# A minibinder for a cyanobacterial DUF4174 protein

The surface this binder covers belongs to a DUF4174 domain-containing protein from Cyanobacteriota. It combines loops, strands and helices, mixing nonpolar side chains with charged ones.

Target sequence: MQNEYELSSNVKKSLDAYKWNNRLLLVFAPNEDSSAYQQQMQRFQGKQAQLSDRDLLVFELLAQGISRINGQSITPKEAAQVRKRFNVGSQEFRVILVGKDGTAKRRDRTPVSPEVIFKEIDAMPMRRQEMNSRRG

Starting minibinder, 79 residues: EDLYDKLTDKERKKYAERAPKMMPKMKRAIRRLARKTGDPALVEKERKKYQKGMDKQLEKFMKDMIKERKKKGDGDEEA

At the start, binder Met23, Gln51, Met54 and Leu58 gather around Trp20 on a target loop. The binder's first helix also meets target Asp101 and a helical patch of Pro125, Met126 and Gln129.

All structures here are computed, and every binding effect is a prediction rather than a measurement. Each mutant is compared with the parent, the best design so far.

## Mutant 1

Problem: Does binder Ala16 to Leu give the target a stronger predicted partner than the parent?

Solution: No, an equivalent one. In the first helix, Ala16 rests against target Pro125. Leucine only grazes target Asp101, Lys105 and Pro125, so its bulk appears to add little. Binder Asp2 gains a salt bridge to target Arg85, but the parent stays.

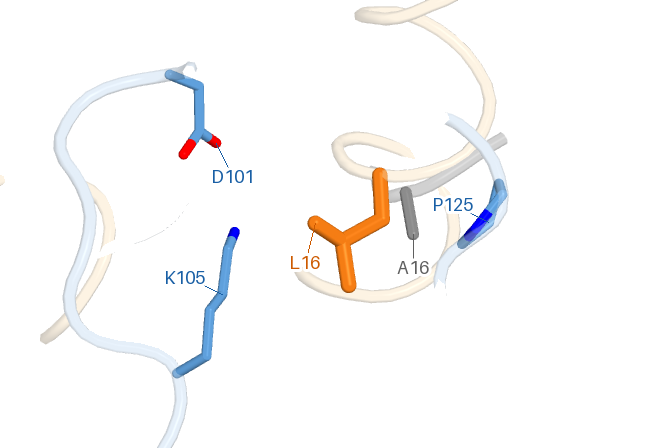
Ala16 to Leu near target Asp101, Lys105 and Pro125, with the old side chain gray, the new one orange and target residues blue. Here and below, any dashes link polar atoms that lie close in one sampled model; the text counts only contacts that most of the models share.

## Mutant 2

Problem: Explain whether the binder Ala16 to Asp mutant gains or loses affinity.

Solution: It gains a great deal of predicted affinity. Aspartate keeps the contact with target Pro125 and forms a salt bridge with target Lys105, which probably outweighs repulsion from nearby target Asp101. Binder Tyr15 also reaches target Thr103, and the backbone of binder Pro20 hydrogen-bonds to target Gln129. This mutant becomes the parent.

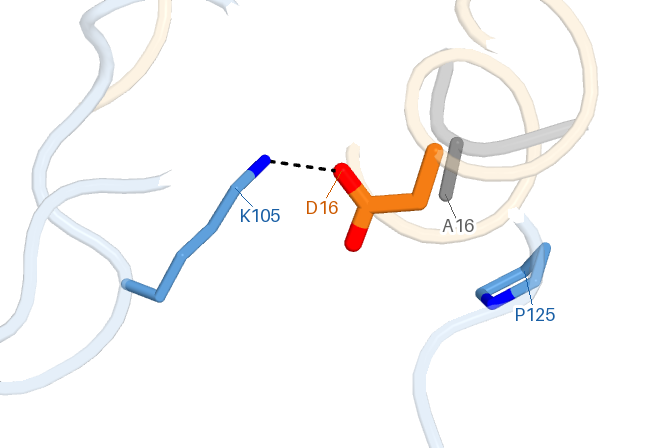
Ala16 to Asp, with target Lys105 and Pro125.

## Mutant 3

Problem: Is binding gained or reduced with binder Gly53 to Ser?

Solution: Neither; predicted binding is essentially unchanged. This second-helix position makes no lasting target contact with either residue, which may explain its tolerance. Gly53 stays.

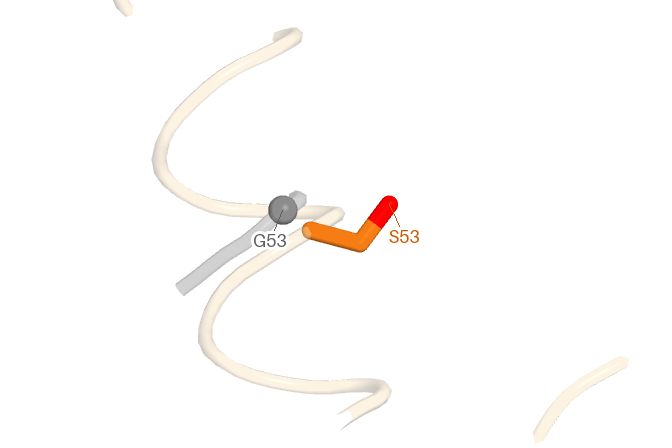
Gly53 to Ser, with no target residue near enough to draw.

## Mutant 4

Problem: Suppose the binder carries Asp16 to Pro. Does it become a poorer binder?

Solution: Yes, a far poorer one is predicted. Proline still touches target Pro125 but loses the salt bridge to target Lys105, and it may distort the helix. The binder shifts: its Tyr15 leaves target Asp101, and its Tyr4 trades target Lys105 for Ala104. New links from binder Glu17 to target Arg23 and the target Lys100 backbone apparently cannot compensate.

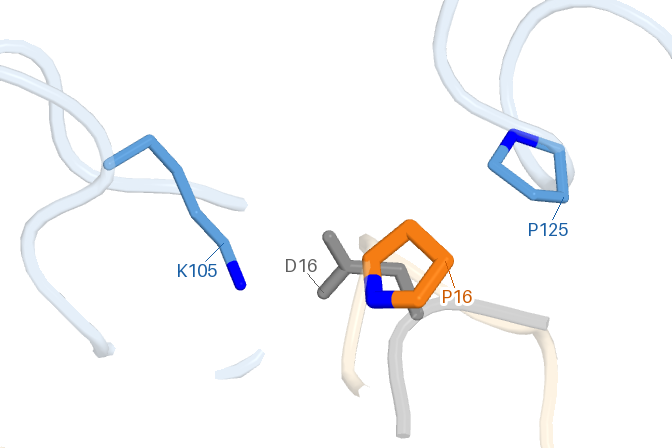
Asp16 to Pro, with target Lys105 and Pro125.

## Mutant 5

Problem: Can you check whether binder Glu17 to Leu gives the target a stronger partner?

Solution: The predicted partner is weaker. Both residues lie against target Pro125 from the first helix, so the contacts do not explain the loss.

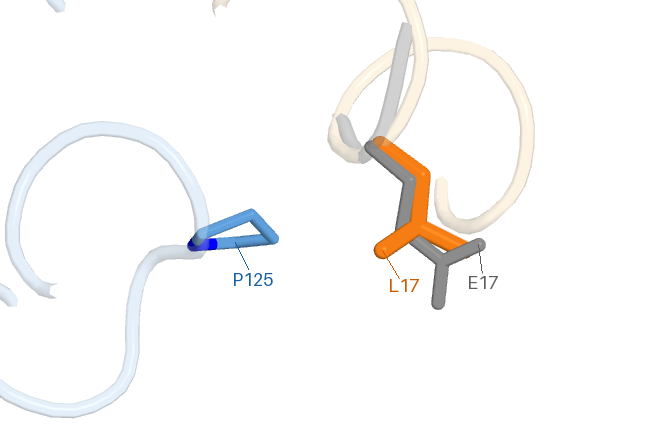
Glu17 to Leu, with target Pro125.

## Mutant 6

Problem: Explain whether binder Met23 to Phe raises or lowers affinity.

Solution: It lowers predicted affinity sharply. Both first-helix side chains meet target Trp20, but the hydrogen bond from the binder Pro20 backbone to target Gln129 disappears. A rigid ring may fit less well than flexible methionine.

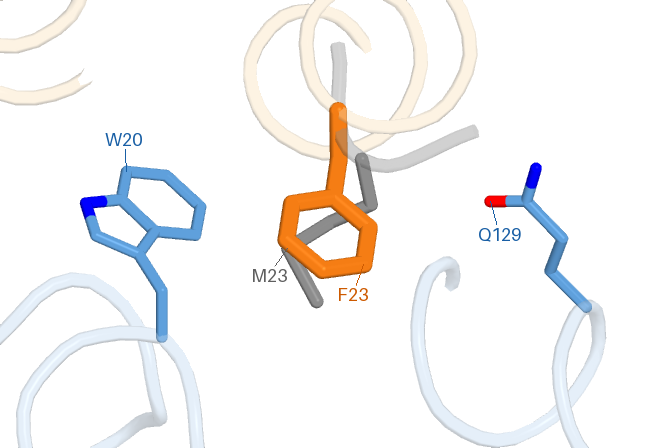
Met23 to Phe, with target Trp20 and Gln129.

## Mutant 7

Problem: Is binding gained or reduced with binder Lys21 to His?

Solution: Predicted binding is reduced. Lys21, in the first helix, just brushes target Gln129, while histidine holds no persistent contact. Binder Gln51 gains a hydrogen bond to the backbone of the target's own Asp16. These small changes leave the loss unexplained.

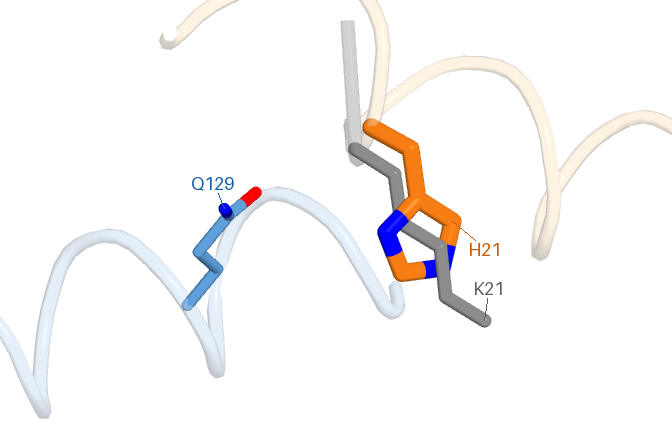
Lys21 to His, with target Gln129.

## Mutant 8

Problem: Suppose binder Lys21 to Tyr is present. Is the result a poorer binder?

Solution: Yes, a much poorer one in the prediction. Tyrosine skims target Gln129 as lysine does, and binder Gln51 again bonds to the target Asp16 backbone. The contacts offer no clear cause.

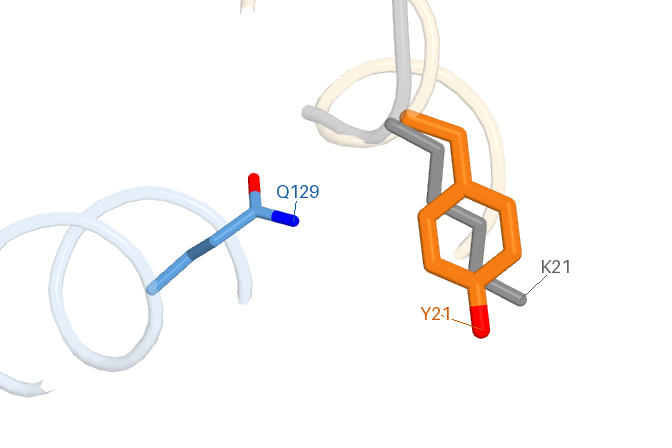
Lys21 to Tyr, with target Gln129.

## Mutant 9

Problem: Does binder Lys21 to Phe give the target a stronger partner?

Solution: No, a far weaker one is expected. The faint contact with target Gln129 vanishes, but tyrosine keeps it and also fares badly. All three rings may instead support the binder's helix less well than lysine, which stays.

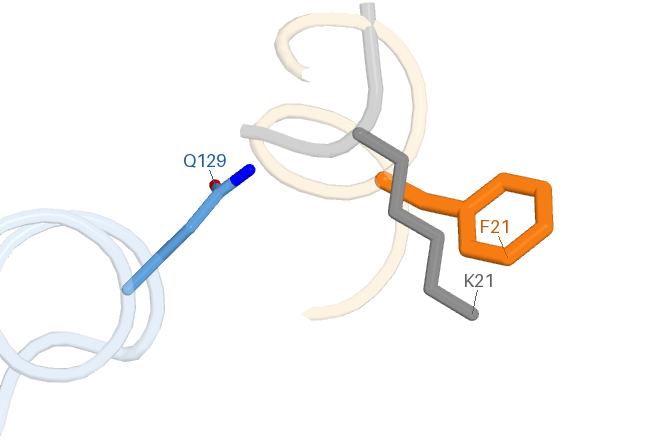
Lys21 to Phe, with target Gln129.

## Mutant 10

Problem: Explain whether the binder Tyr15 to His mutant gains or loses affinity.

Solution: It gains predicted affinity. From the first helix, tyrosine hydrogen-bonds to target Asp101 and leans on both it and target Thr103. Histidine keeps only the packing against Asp101. The smaller ring may suit this polar loop, although the contacts alone do not explain the gain. His15 joins Asp16 in the new parent.

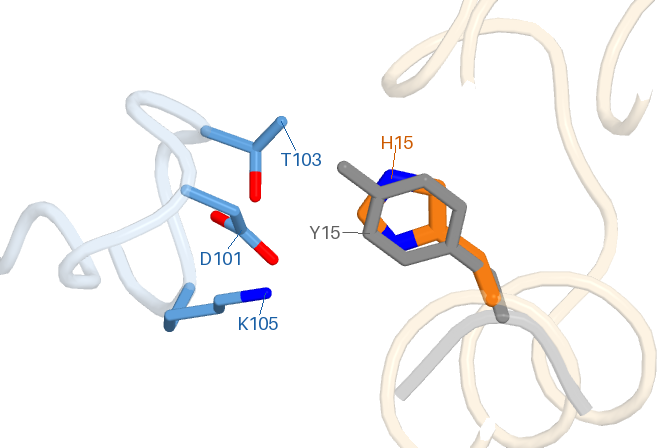
Tyr15 to His, with target Asp101, Thr103 and Lys105.

## Mutant 11

Problem: Is binding gained or reduced with binder Pro20 to Gly?

Solution: Predicted binding is greatly reduced. Pro20, in the first helix, nestles against target Pro125, Met126 and Gln129, with a backbone hydrogen bond to Gln129. The glycine mutant cannot be placed reliably on the target, perhaps because it lacks the ring's surface and rigidity.

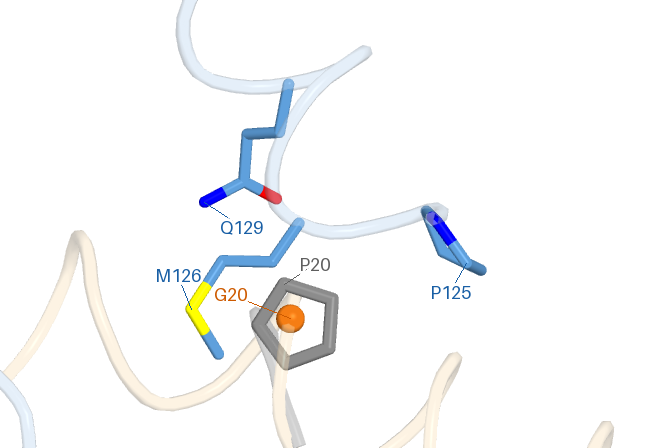
Pro20 to Gly, overlaid on the parent's pose, with target Pro125, Met126 and Gln129.

## Mutant 12

Problem: Suppose the binder carries Pro20 to Ala. Does it bind more poorly?

Solution: Yes, far more poorly, as modelled. Again no dependable binding arrangement emerges. A methyl group seems unable to replace the proline ring against the target's helical patch, and Pro20 stays.

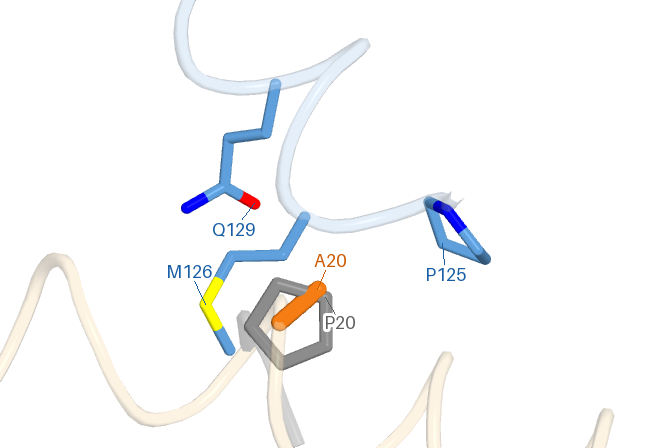
Pro20 to Ala, overlaid on the parent's pose, with target Pro125, Met126 and Gln129.

## Mutant 13

Problem: Can you check whether binder Arg47 to Lys makes a stronger partner?

Solution: The predicted partner is equivalent. Arg47, in the second helix, has no stable target contact. Lysine adds a hydrogen bond to target Asn21, which may merely replace bonds to water. The parent stays.

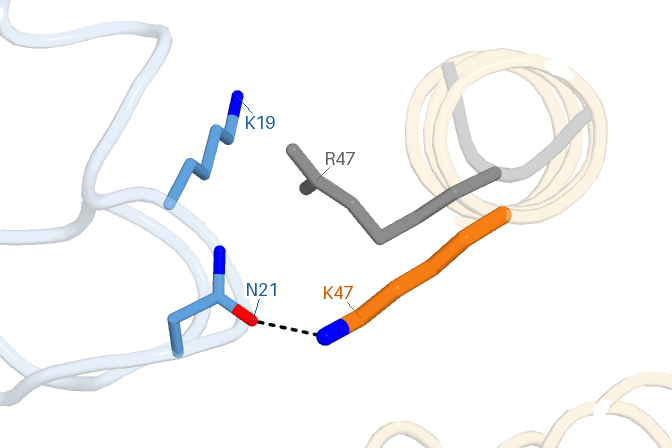
Arg47 to Lys, with target Lys19 and Asn21.

## Mutant 14

Problem: Explain whether binder Met23 to Phe raises or lowers affinity now that the parent carries His15.

Solution: Predicted affinity again falls steeply. Phenylalanine contacts target Trp20 as methionine does, and this time no hydrogen bond is lost elsewhere. That bond therefore cannot explain both results, and side-chain shape seems the likelier cause.

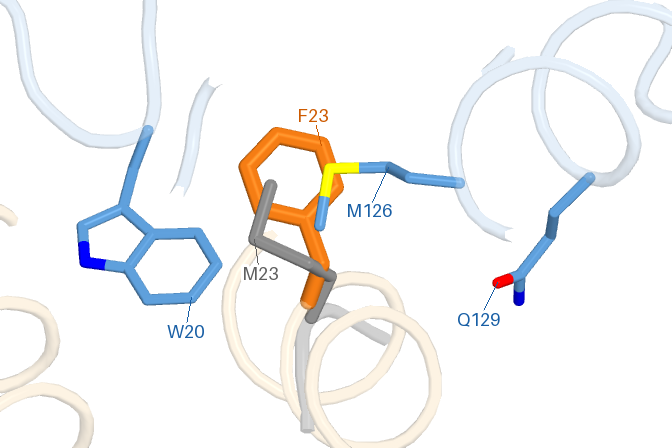
Met23 to Phe, with target Trp20, Met126 and Gln129.

## Mutant 15

Problem: Is binding gained or reduced with binder Glu17 to Arg?

Solution: Neither; computed binding is about the same. Glutamate sits against target Pro125, whereas arginine hardly reaches it. Since either charge is tolerated and leucine does worse, polarity may be what matters here. Glu17 stays.

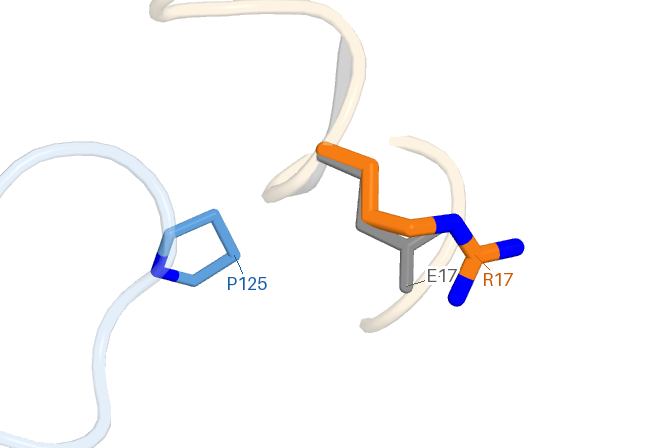
Glu17 to Arg, with target Pro125.

## Mutant 16

Problem: Suppose binder Asp55 to Tyr is present. Is the result a poorer binder?

Solution: Yes, a far poorer one is predicted. Asp55, in the second helix, forms a salt bridge with target Lys19 and a hydrogen bond with target Trp20. Tyrosine loses both, and the binder repositions. The new side chain lies against target Trp20, Lys100, Met126 and Glu130 and hydrogen-bonds to Glu130, apparently a poor exchange for the charge pair.

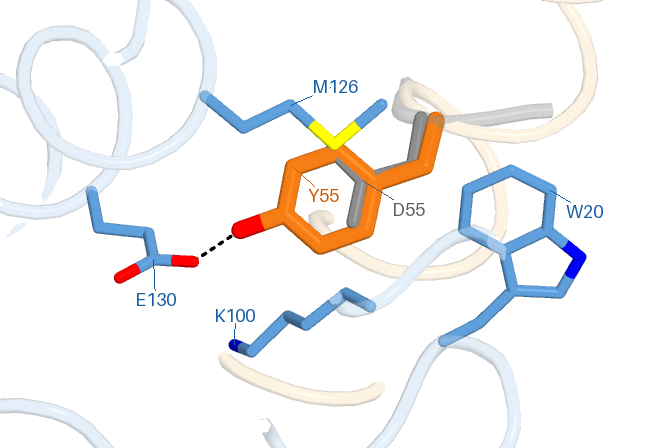
Asp55 to Tyr, with the parent overlaid on the new pose beside target Trp20, Lys100, Met126 and Glu130.

## Mutant 17

Problem: Does binder Asp16 to Leu give the target a stronger partner?

Solution: No, a much weaker one is predicted, and its placement on the target is uncertain. Leucine cannot form aspartate's salt bridge to target Lys105. Alanine, proline and leucine all trail aspartate here, suggesting that the negative charge matters. Asp16 stays.

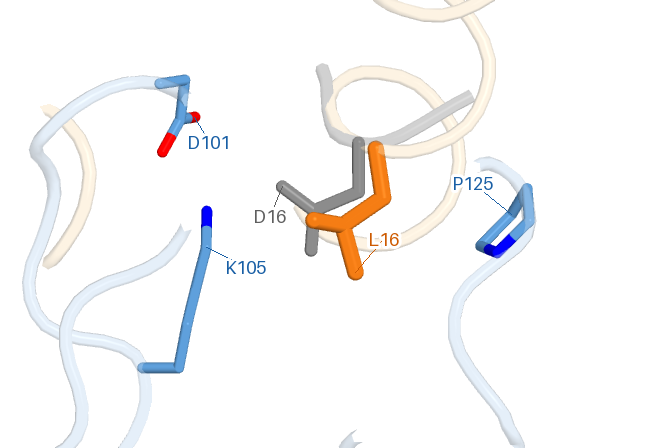
Asp16 to Leu, with target Asp101, Lys105 and Pro125.

## The resulting design

The best design is mutant 10, carrying Ala16 to Asp and Tyr15 to His. Its predicted binding is far better than the starting design's, and its interface is modelled with confidence.

Final sequence: EDLYDKLTDKERKKHDERAPKMMPKMKRAIRRLARKTGDPALVEKERKKYQKGMDKQLEKFMKDMIKERKKKGDGDEEA

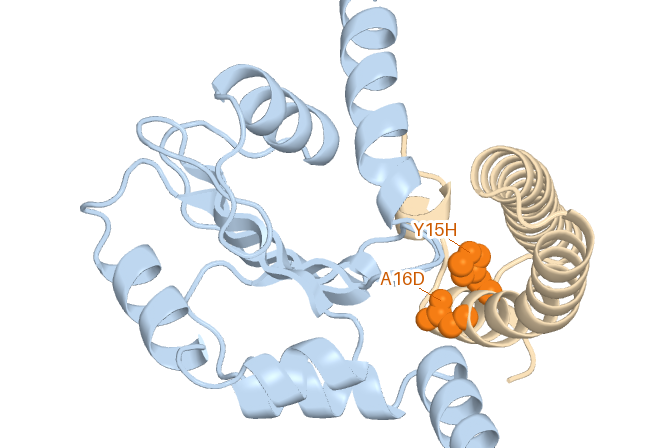
The final complex, with the target pale blue, the binder pale orange and the side chains of binder His15 and Asp16 as orange spheres.

## What this target wants

The predictions favor short acidic side chains facing the target's lysines: binder Asp16 at target Lys105, and binder Asp55 at target Lys19. They also favor proline at binder position 20 against the target's helical patch, flexible methionine at 23 against target Trp20, and histidine over tyrosine at 15 beside target Asp101.

Other modelled contacts remain untested by mutation. Binder Ala19, Met22, Gln51, Met54 and Leu58 complete a largely nonpolar cradle for target Trp20, while binder Tyr4 and Asp5 engage target Lys105 and Arg107, respectively.

At the binder's edge, the predictions favor a charged residue over leucine at 17, and show no benefit from lysine at 47 or serine at 53. They argue against aromatic rings at binder positions 21, 23 and 55, against shrinking Pro20, and against removing the charge at 16.